Target, precorrin-2 dehydrogenase from Prevotellaceae: MEYLPISIRISDARILIVGGGKVATHKAQILHRFTDKATVIAKEISDEIKALPFTTIERPFREKDLDGINLLFVVTGDHELNHQIKDLASKRGILTSVCDDPAACDFISPAIYRQDNLTIAVGSDSRDVKRSIRVRNRIQQAIENGELDIE

Starting binder, a nanobody (VHH): QVQLQESGGGSVQAGGSLKLSCAASGRNISDYDMGWFRQAPGQDREFVATIYWSDTPYYADSVKGRFTISRDNAKNTGYLQMNSLKPEDTAVYYCAANRNGDIDDAEDVAYWGQGTQVTVSS

The predicted pose of the binder on its target:
Amino acid sequence: MEYLPISIRISDARILIVGGGKVATHKAQILHRFTDKATVIAKEISDEIKALPFTTIERPFREKDLDGINLLFVVTGDHELNHQIKDLASKRGILTSVCDDPAACDFISPAIYRQDNLTIAVGSDSRDVKRSIRVRNRIQQAIENGELDIE
Amino acid sequence: QVQLQESGGGSVQAGGSLKLSCAASGRNISDYDMGWFRQAPGQDREFVATIYWSDTPYYADSVKGRFTISRDNAKNTGYLQMNSLKPEDTAVYYCAANRNGDIDDAEDVAYWGQGTQVTVSS
């Protein structure tokens, strides 16, 4: 699998997370570092997600929830449901990440270091996520220790 | 560079309380996620709690309802209030920090403190 690194503008994007458990909570916390605007839909949504400024809707996912969505995170505990949602999203051309199924993902999350508006992203095409994290941490430490000048 | 120094460890009877502190220096922690891990003898470091840059806390199931994580950005210090302590809470407690990531996995941690011992007697 080959991945092209890009930055997507999300200021006006409609972002949906389907899922409300532990994995959804982690995704929501990371996303919140970049935006206050997203919708979370699940039958049960954790209190940690409800504490975020996102819109939460506690009910099962419906196909029409995809109307107008630009970016989708499918993070339910139901593998078959995740695939069904991915199929529906693909027909609409929605960029979709699916937990527990890397082959179904249209995009991957790199390990990120961000300072102000500077972003350094380390990716390994999902082949070595642990290496990406270690390299990102080494870069972060070198910058913050003054060993690497990024000015 | 970020440096972390824990304090507040000690010995306490079961059912007791302790408050750990993690003083940070070198950088302002307001943009960081801060967390606590613990390590009992012969075991790997275990996630305890994190407080995200947004001040949203997240806890391991084993401590939820008993521990409270917080921070004071003006003092550049994080805290872990530990109530209703049990002997199985005995461990070296480590402060952790990272910028731009979930730190409930030790592999995501960029900065570690030196650790402070917590001992809970029956």
């Amino acid at each position: 699998m080959e991945y092209l690194p890009i930055s997507i503008r999300i200021s006006d994007a409609r972002i949906l997370i389907v899922g409300g458990g532990k994995v959804a909570t982690h995704k929501a916390q990371i996303l919140h570092r970049f935006t206050d605007k997203a919708t979370v839909i699940a039958k049960e949504i954790s209190d940690e997600i409800k504490a975020l400024p996102f819109t939460t809707i506690e009910r099962p996912f419906r196909e029409k929830d995809l109307d107008g969505i630009n970016l989708l995170f499918v993070v339910t505990g139901d593998h078959e449901l995740n695939h069904q949602i991915k199929d529906l999203a693909s027909k609409r051309g929605i960029l979709t990440s699916v937990c527990d199924d890397p082959a179904a993902c249209d995009f991957i999350s790199p390990a990120i270091y961000r300072q102000d508006n500077l972003t350094i992203a380390v990716g390994s095409d999902s082949r070595d996520v642990k290496r990406s994290i270690r390299v990102r941490n080494r870069i972060q430490q070198a910058i913050e220790n003054g060993e690497l000048d990024i000015e | 560079q970020v440096q972390l120094q824990e304090s507040g460890g000690g010995s306490v009877q079961a059912g007791g309380s302790l408050k750990l502190s993690c003083a940070a220096s070198g950088r302002n922690i307001s943009d960081y996620d801060m967390g606590w891990f613990r390590q009992a003898p012969g075991q790997d470091r275990e996630f305890v709690a994190t407080i995200y840059w947004s001040d949203t806390p997240y806890y391991a199931d084993s401590v939820k309802g008993r521990f409270t994580i917080s921070r004071d950005n003006a003092k550049n210090t994080g805290y872990l209030q530990m109530n209703s302590l049990k002997p199985e809470d005995t461990a070296v407690y480590y402060c952790a920090a990272n910028r731009n990531g979930d730190i409930d996995d030790a592999e995501d941690v960029a900065y570690w403190g030196q650790g402070t011992q917590v001992t809970v007697s029956s």

The site is mostly helical. On one side, target residues K22 to R33 and E48 face the binder's CDR2 and parts of CDR1 and CDR3. On the other, target residues K130 to N145 meet CDR3, CDR1 and the N-terminus. CDR3 also reaches a target strand around R114. Residues are numbered sequentially along each chain, without an antibody numbering scheme.

Every structure and outcome here reflects a model's prediction of the interface, and none comes from an experiment. Each trial edits the best design so far, called the reference, which at first is the starting nanobody.

## Trial 1: positions 33, 56 and 102

Together, D33→S, T56→M and D102→E are predicted to diminish binding. Serine gives up binder D33's salt bridge to target R33, and the longer E102 rests against target H26 and I30 without the former hydrogen bond to H26. M56 makes fuller contact with target Q29, E48 and L52, but this apparently cannot offset the lost polar bonds. No single edit can be blamed, and none is kept.

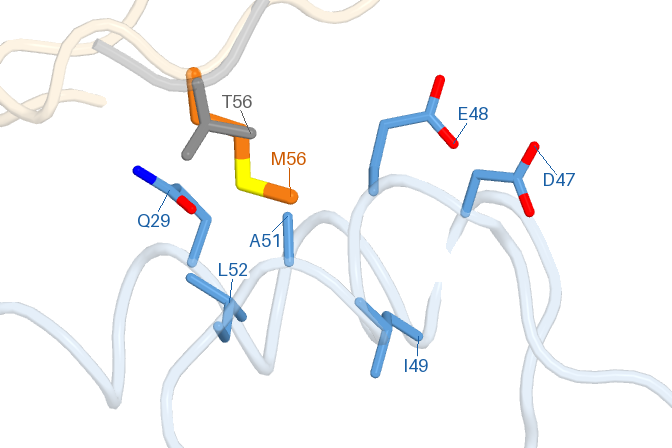
T56→M is shown with the old side chain in gray, the new one in orange, and target residues including Q29, E48 and L52 in blue. The close-ups each come from a single predicted structure, whose polar contacts are dashed; the text goes by what most predictions agree on, which may be fewer bonds.

## Trial 2: position 104

D104→T is predicted to be neutral. The aspartate only grazes target K22, whereas threonine lies against target H26. Elsewhere, binder D108 gains a salt bridge to target R136, while binder D105 loses one to target K130 and binder D102 loses its hydrogen bond to H26. Gains and losses seem to cancel, and the reference stands.

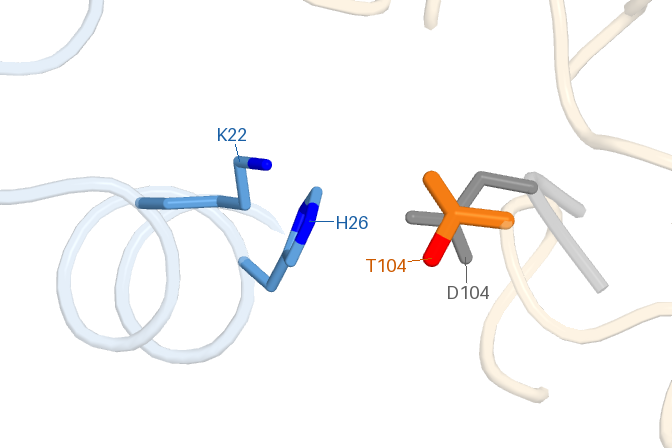
D104→T is shown beside target K22 and H26.

## Trial 3: position 58

With Y58→E, the nanobody is about as likely to bind as before, by the model. Both side chains lean on target E48, so the aromatic ring appears dispensable, and placing two acids together carries no evident net cost. The edit is not adopted.

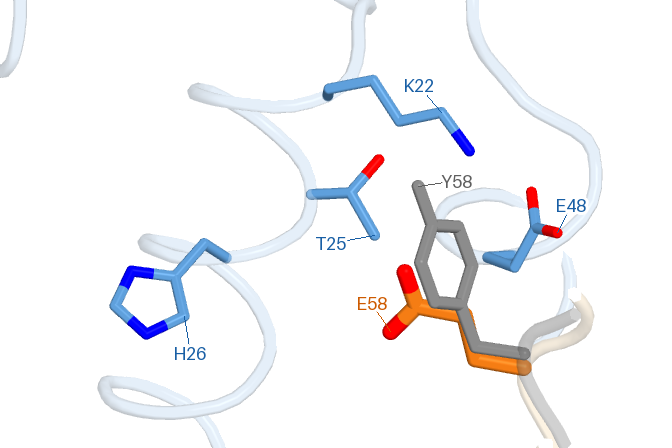
Y58→E appears with target K22, T25, H26 and E48.

## Trial 4: positions 102 and 110

D102→N and A110→V leave predicted binding essentially unchanged. Asparagine preserves the hydrogen bond to target H26 without needing a charge. Valine keeps the backbone hydrogen bond to target Q141 and fits its branched side chain against target N137, Q140 and Q141. However, binder Q1 loses its backbone bond to target E144, and binder D105 its salt bridge to target K130. The reference stays.

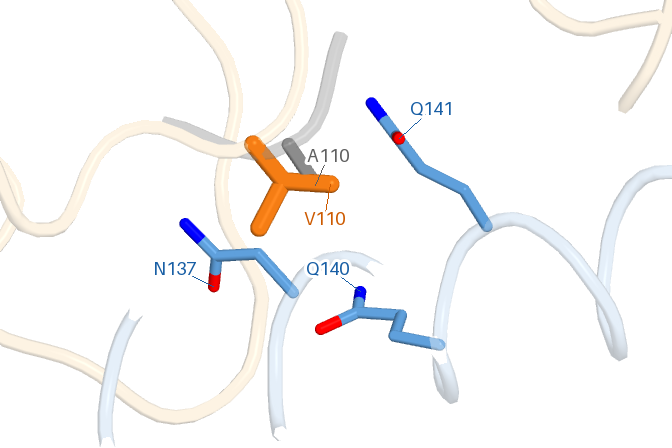
A110→V is drawn next to target N137, Q140 and Q141.

## Trial 5: positions 32, 58 and 104

The combination of Y32→P, Y58→K and D104→F is predicted to be strongly deleterious. The model cannot place this nanobody reliably, so there are no new contacts to interpret. Proline cannot make binder Y32's hydrogen bond to target E144 and may distort CDR1, but either of the other edits could also contribute. All are discarded.

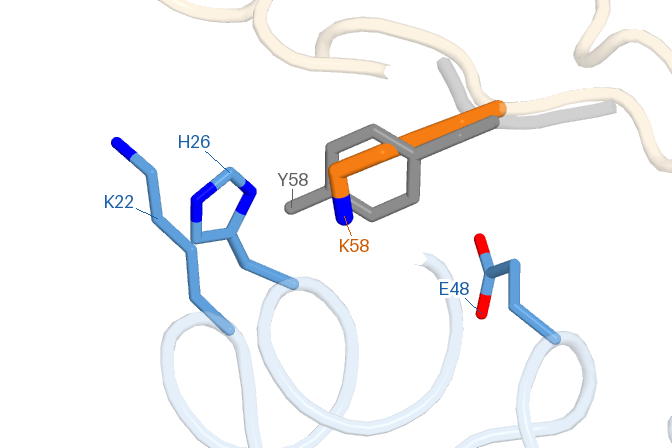
Y58→K is shown with target K22, H26 and E48.

## Trial 6: positions 32, 54 and 56

Y32→F, S54→G and T56→M make binding far less likely, by the model. Again the docking is too uncertain to read. In the reference, binder S54 and T56 only brush the target, while Y32 bonds to target E144. This trial and the previous one both remove the Y32 hydroxyl, which makes it a suspect, although neither isolates it. The reference is retained.

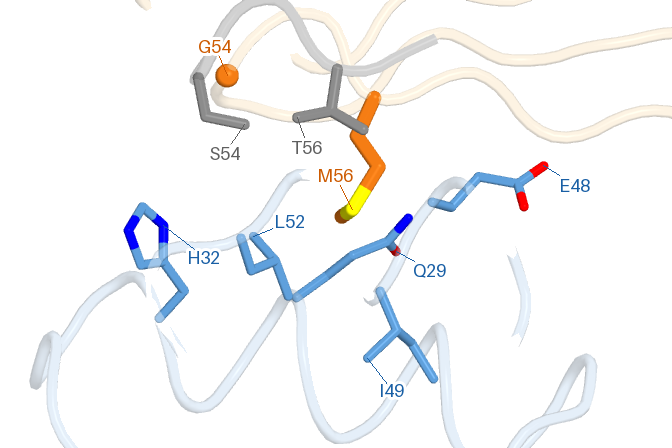
T56→M and S54→G appear near target Q29, H32, E48 and L52.

## Trial 7: positions 102 and 105

The predicted effect of D102→Q with D105→G is neutral. Glutamine stays against target H26 but loses the hydrogen bond, and glycine removes the salt bridge to target K130. Neither bond seems essential, perhaps because water competes well for polar groups at a protein surface. These edits are set aside.

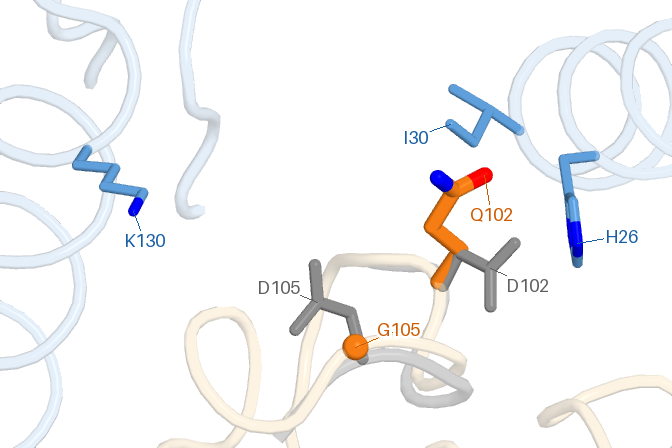
D102→Q and D105→G are drawn with target H26, I30 and K130.

## Trial 8: positions 54, 99 and 110

S54→G, R99→S and A110→V are predicted to be deleterious as a set. Binder R99 touches target Y113, hydrogen-bonds to the backbone of target R114 and forms a salt bridge with target E144. The short serine trades these for hydrogen bonds to target R33 and Q140. V110 sits as it did in trial 4, and G54 has no stable contact. Lost reach at position 99 is a plausible cause, though a more flexible CDR2 could matter too. Nothing is carried forward.

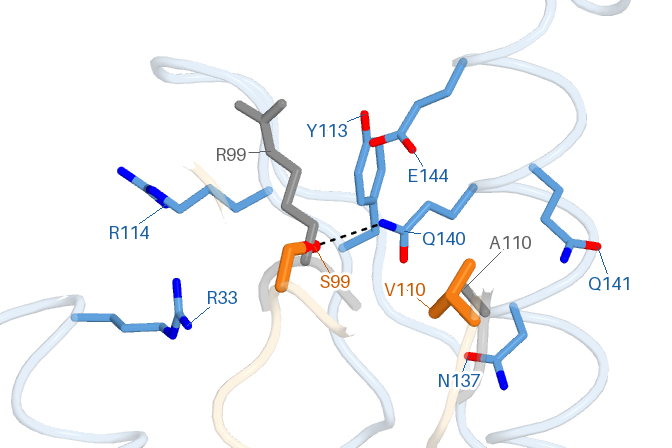
R99→S and A110→V are shown among target R33, Y113, R114, N137, Q140, Q141 and E144.

## Trial 9: positions 102, 108 and 110

D102→N, D108→Q and A110→V are predicted to boost binding. Q108 keeps the aspartate's contact with target I133 and adds a hydrogen bond to target R136. V110 again nestles against target N137, Q140 and Q141, while N102 touches target H26 without a hydrogen bond.

Only D108→Q separates this design from the neutral one in trial 4, so glutamine makes the difference in this setting. D108 formed a salt bridge with R136 there, which suggests that a longer, uncharged side chain suits this spot better than simple charge pairing. All three edits enter the reference.

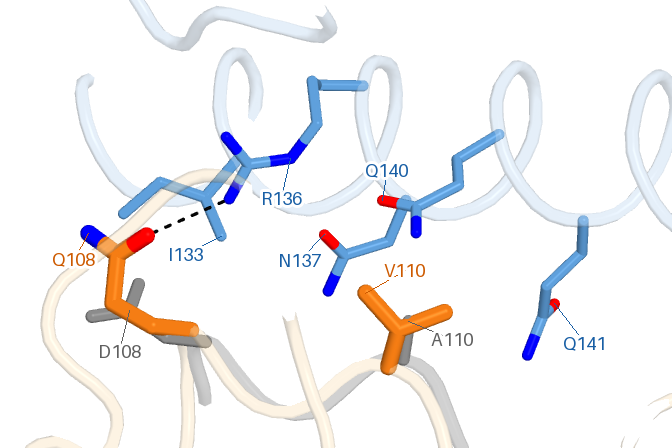
A110→V and D108→Q appear with target I133, R136, N137, Q140 and Q141.

## Trial 10: positions 57, 99 and 107

Adding P57→T, R99→K and E107→D is predicted to be beneficial. In the current reference, binder R99 lies close to the similarly charged target R33. Lysine avoids that encounter and keeps the backbone hydrogen bond to R33, though the bond to target R114 is absent here. Binder D31 gains a salt bridge to R33.

The shorter D107 loses target K130 but retains its backbone bond to target N137, and position 57 still just skims target E48. Reduced repulsion may explain the gain, but the edits are not tested separately. All three join the reference.

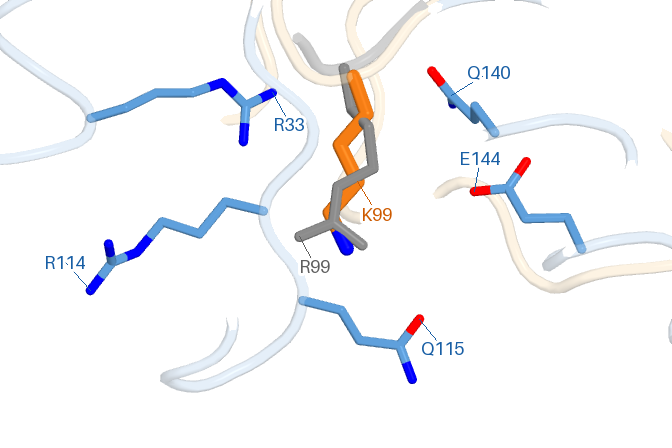
R99→K is drawn with target R33, R114, Q115, Q140 and E144.

## Trial 11: positions 58, 102 and 108

Y58→L, with the reversions N102→D and Q108→D, is predicted to diminish binding sharply. Leucine loosens the contact with target E48, D102 slips away from target H26, and D108 loses the hydrogen bond to target R136. Binder D107 gains a salt bridge to target K130 but gives up its bond to target N137. This fits a preference for uncharged amides in this part of CDR3, although leucine may share the blame. The reference is unchanged.

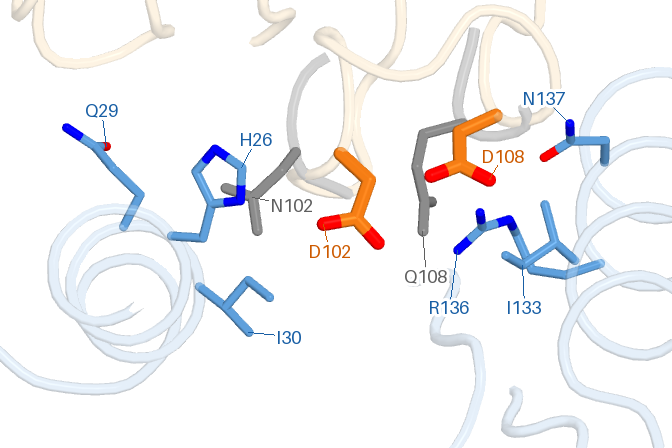
Q108→D and N102→D are shown with target H26, I30, I133, R136 and N137.

## Trial 12: position 58

Tried on the current reference, Y58→E is again predicted to be neutral. Glutamate exchanges the tyrosine's contact with target E48 for a hydrogen bond to target H26. The trade appears even, and the reference keeps its tyrosine.

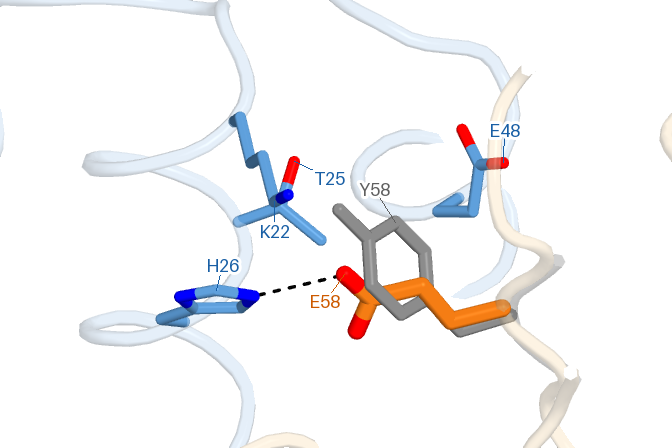
Y58→E is pictured beside target K22, T25, H26 and E48.

## Trial 13: positions 58 and 104

Pairing Y58→E with D104→T makes the nanobody more likely to bind, by the model. E58 hydrogen-bonds to target H26 while keeping contact with target E48. T104 touches and bonds to H26, as D104 does in the current reference, and binder N102 gains a hydrogen bond to the same histidine.

Comparison with trial 12 shows that threonine helps when E58 is present, although it was neutral alone in the starting design. Removing one acid near H26 may make another easier to accommodate. Both edits are carried forward.

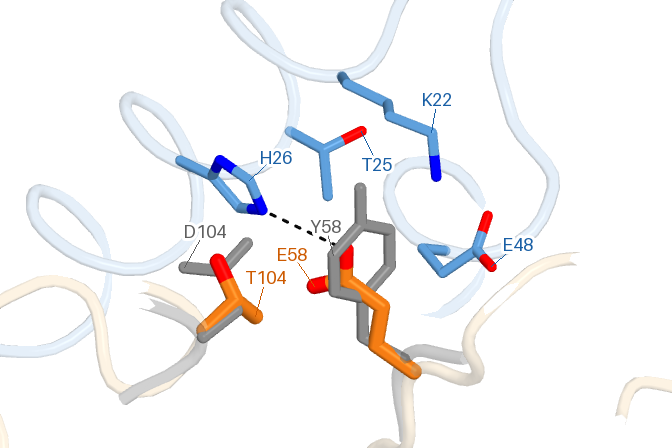
Y58→E and D104→T appear with target K22, T25, H26 and E48.

## Trial 14: position 29

I29→F is predicted to boost binding. Neither side chain at this CDR1 position makes lasting contact with the target, so direct contacts do not explain the result. Binder V2 newly settles against target E144, and the larger ring may act indirectly by adjusting CDR1 and the nearby N-terminus. F29 becomes part of the reference.

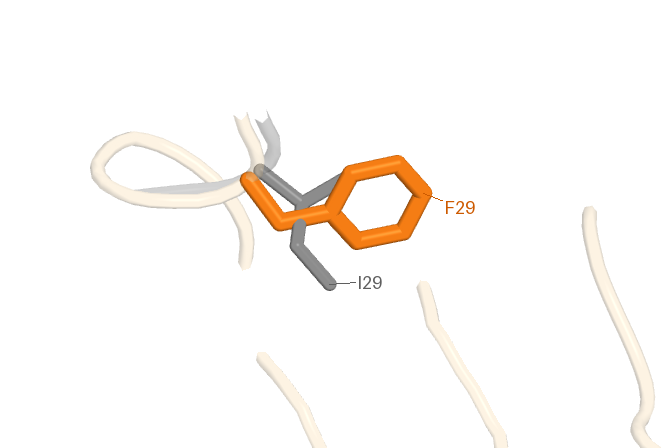
I29→F is shown with no target residue close enough to draw.

## Trial 15: positions 98 and 101

N98→T and G101→Q leave the nanobody less likely to bind, by the model. Position 98 remains at the fringe of target R33. Where glycine hardly meets target I30, Q101 bonds to the backbone of target P110 and presses against target R136, but binder K99 loses its backbone bond to R33. The added contacts may come at the cost of a loop shape that glycine permits, though T98 could also be responsible. Both edits are dropped.

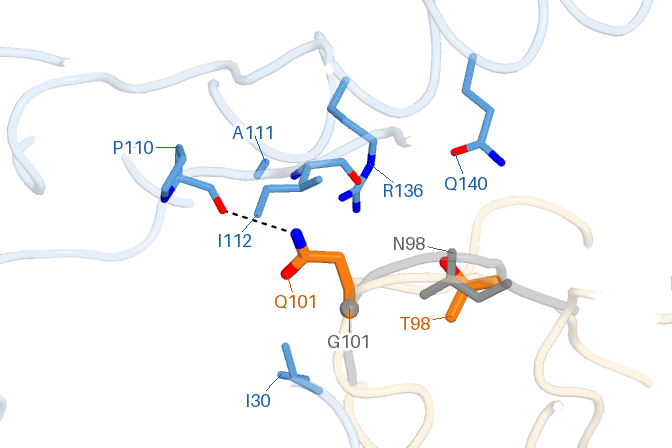
G101→Q and N98→T are drawn with target I30, P110, I112, R136 and Q140.

## Trial 16: position 99

K99→P is predicted to be severely deleterious. In the current reference, lysine hydrogen-bonds to the backbone of target R114. Proline keeps the backbone bond to target R33 and touches target Q140, but loses that link to the strand, and binder V110 parts from target N137. Its ring offers no hydrogen-bond donor and probably constrains CDR3 as well. Lysine stays.

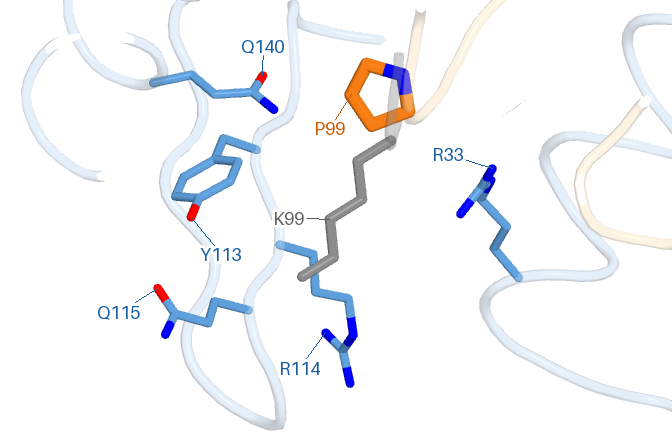
K99→P appears among target R33, Y113, R114, Q115 and Q140.

## Trial 17: position 53

W53→T greatly diminishes predicted binding. Tryptophan lies against target H32 and R33, side chains well suited to a broad aromatic face, whereas threonine holds no stable contact. Hydrogen bonds from binder D31 to target R33 and from binder T56 to target Q29 also vanish, suggesting that the ring helps seat both CDR1 and CDR2. The reference keeps W53.

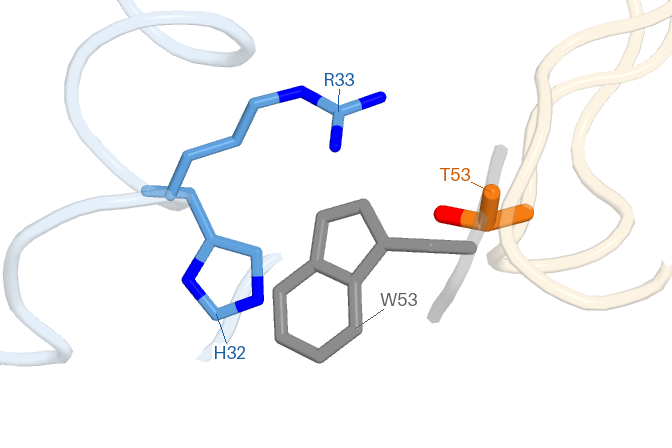
W53→T is shown beside target H32 and R33.

## What the predictions favor

The best design is the one from trial 14, which is far more likely to bind than the starting nanobody, by the model. It carries I29→F, P57→T, Y58→E, R99→K, D102→N, D104→T, E107→D, D108→Q and A110→V, and its interface is predicted with confidence.

Final sequence: QVQLQESGGGSVQAGGSLKLSCAASGRNFSDYDMGWFRQAPGQDREFVATIYWSDTTEYADSVKGRFTISRDNAKNTGYLQMNSLKPEDTAVYYCAANKNGNITDADQVVYWGQGTQVTVSS

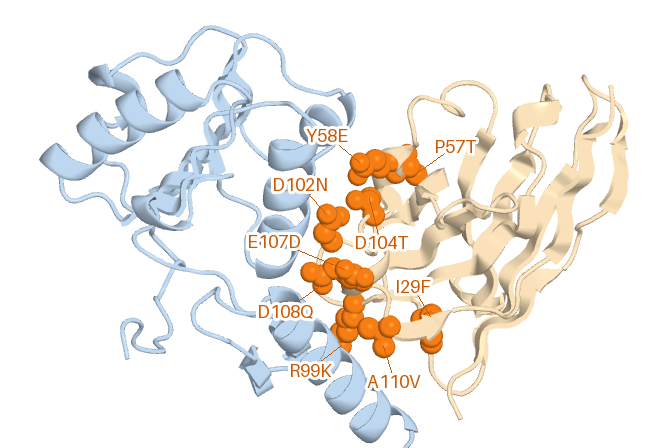
The final complex is shown with the target in pale blue, the binder in pale orange and the side chains that differ from the start as orange spheres.

Around target H32 and R33, the predictions favor a large aromatic at binder position 53, with binder D33 supplying a salt bridge. Toward the backbone of target R114, they favor a long hydrogen-bond donor such as lysine at binder position 99, alongside N100. Around target H26, the preferred arrangement combines one acid, binder E58, with the uncharged polar N102 and T104. In the final model, E58 also pairs with target K22.

Along the target helix from I133 to E144, the favored design has glutamine at binder position 108, a compact hydrophobic valine at 110, and tyrosines at 32 and 111 bonding to E144. Phenylalanine is preferred at binder position 29 despite having no direct contact, while salt bridges to target K130 appear dispensable.

The clearest things to avoid are a small side chain such as threonine at binder position 53 and proline at 99. Evidence from combined edits also argues, less firmly, against replacing binder Y32 or D33, enlarging G101, or returning aspartates to 102 and 108.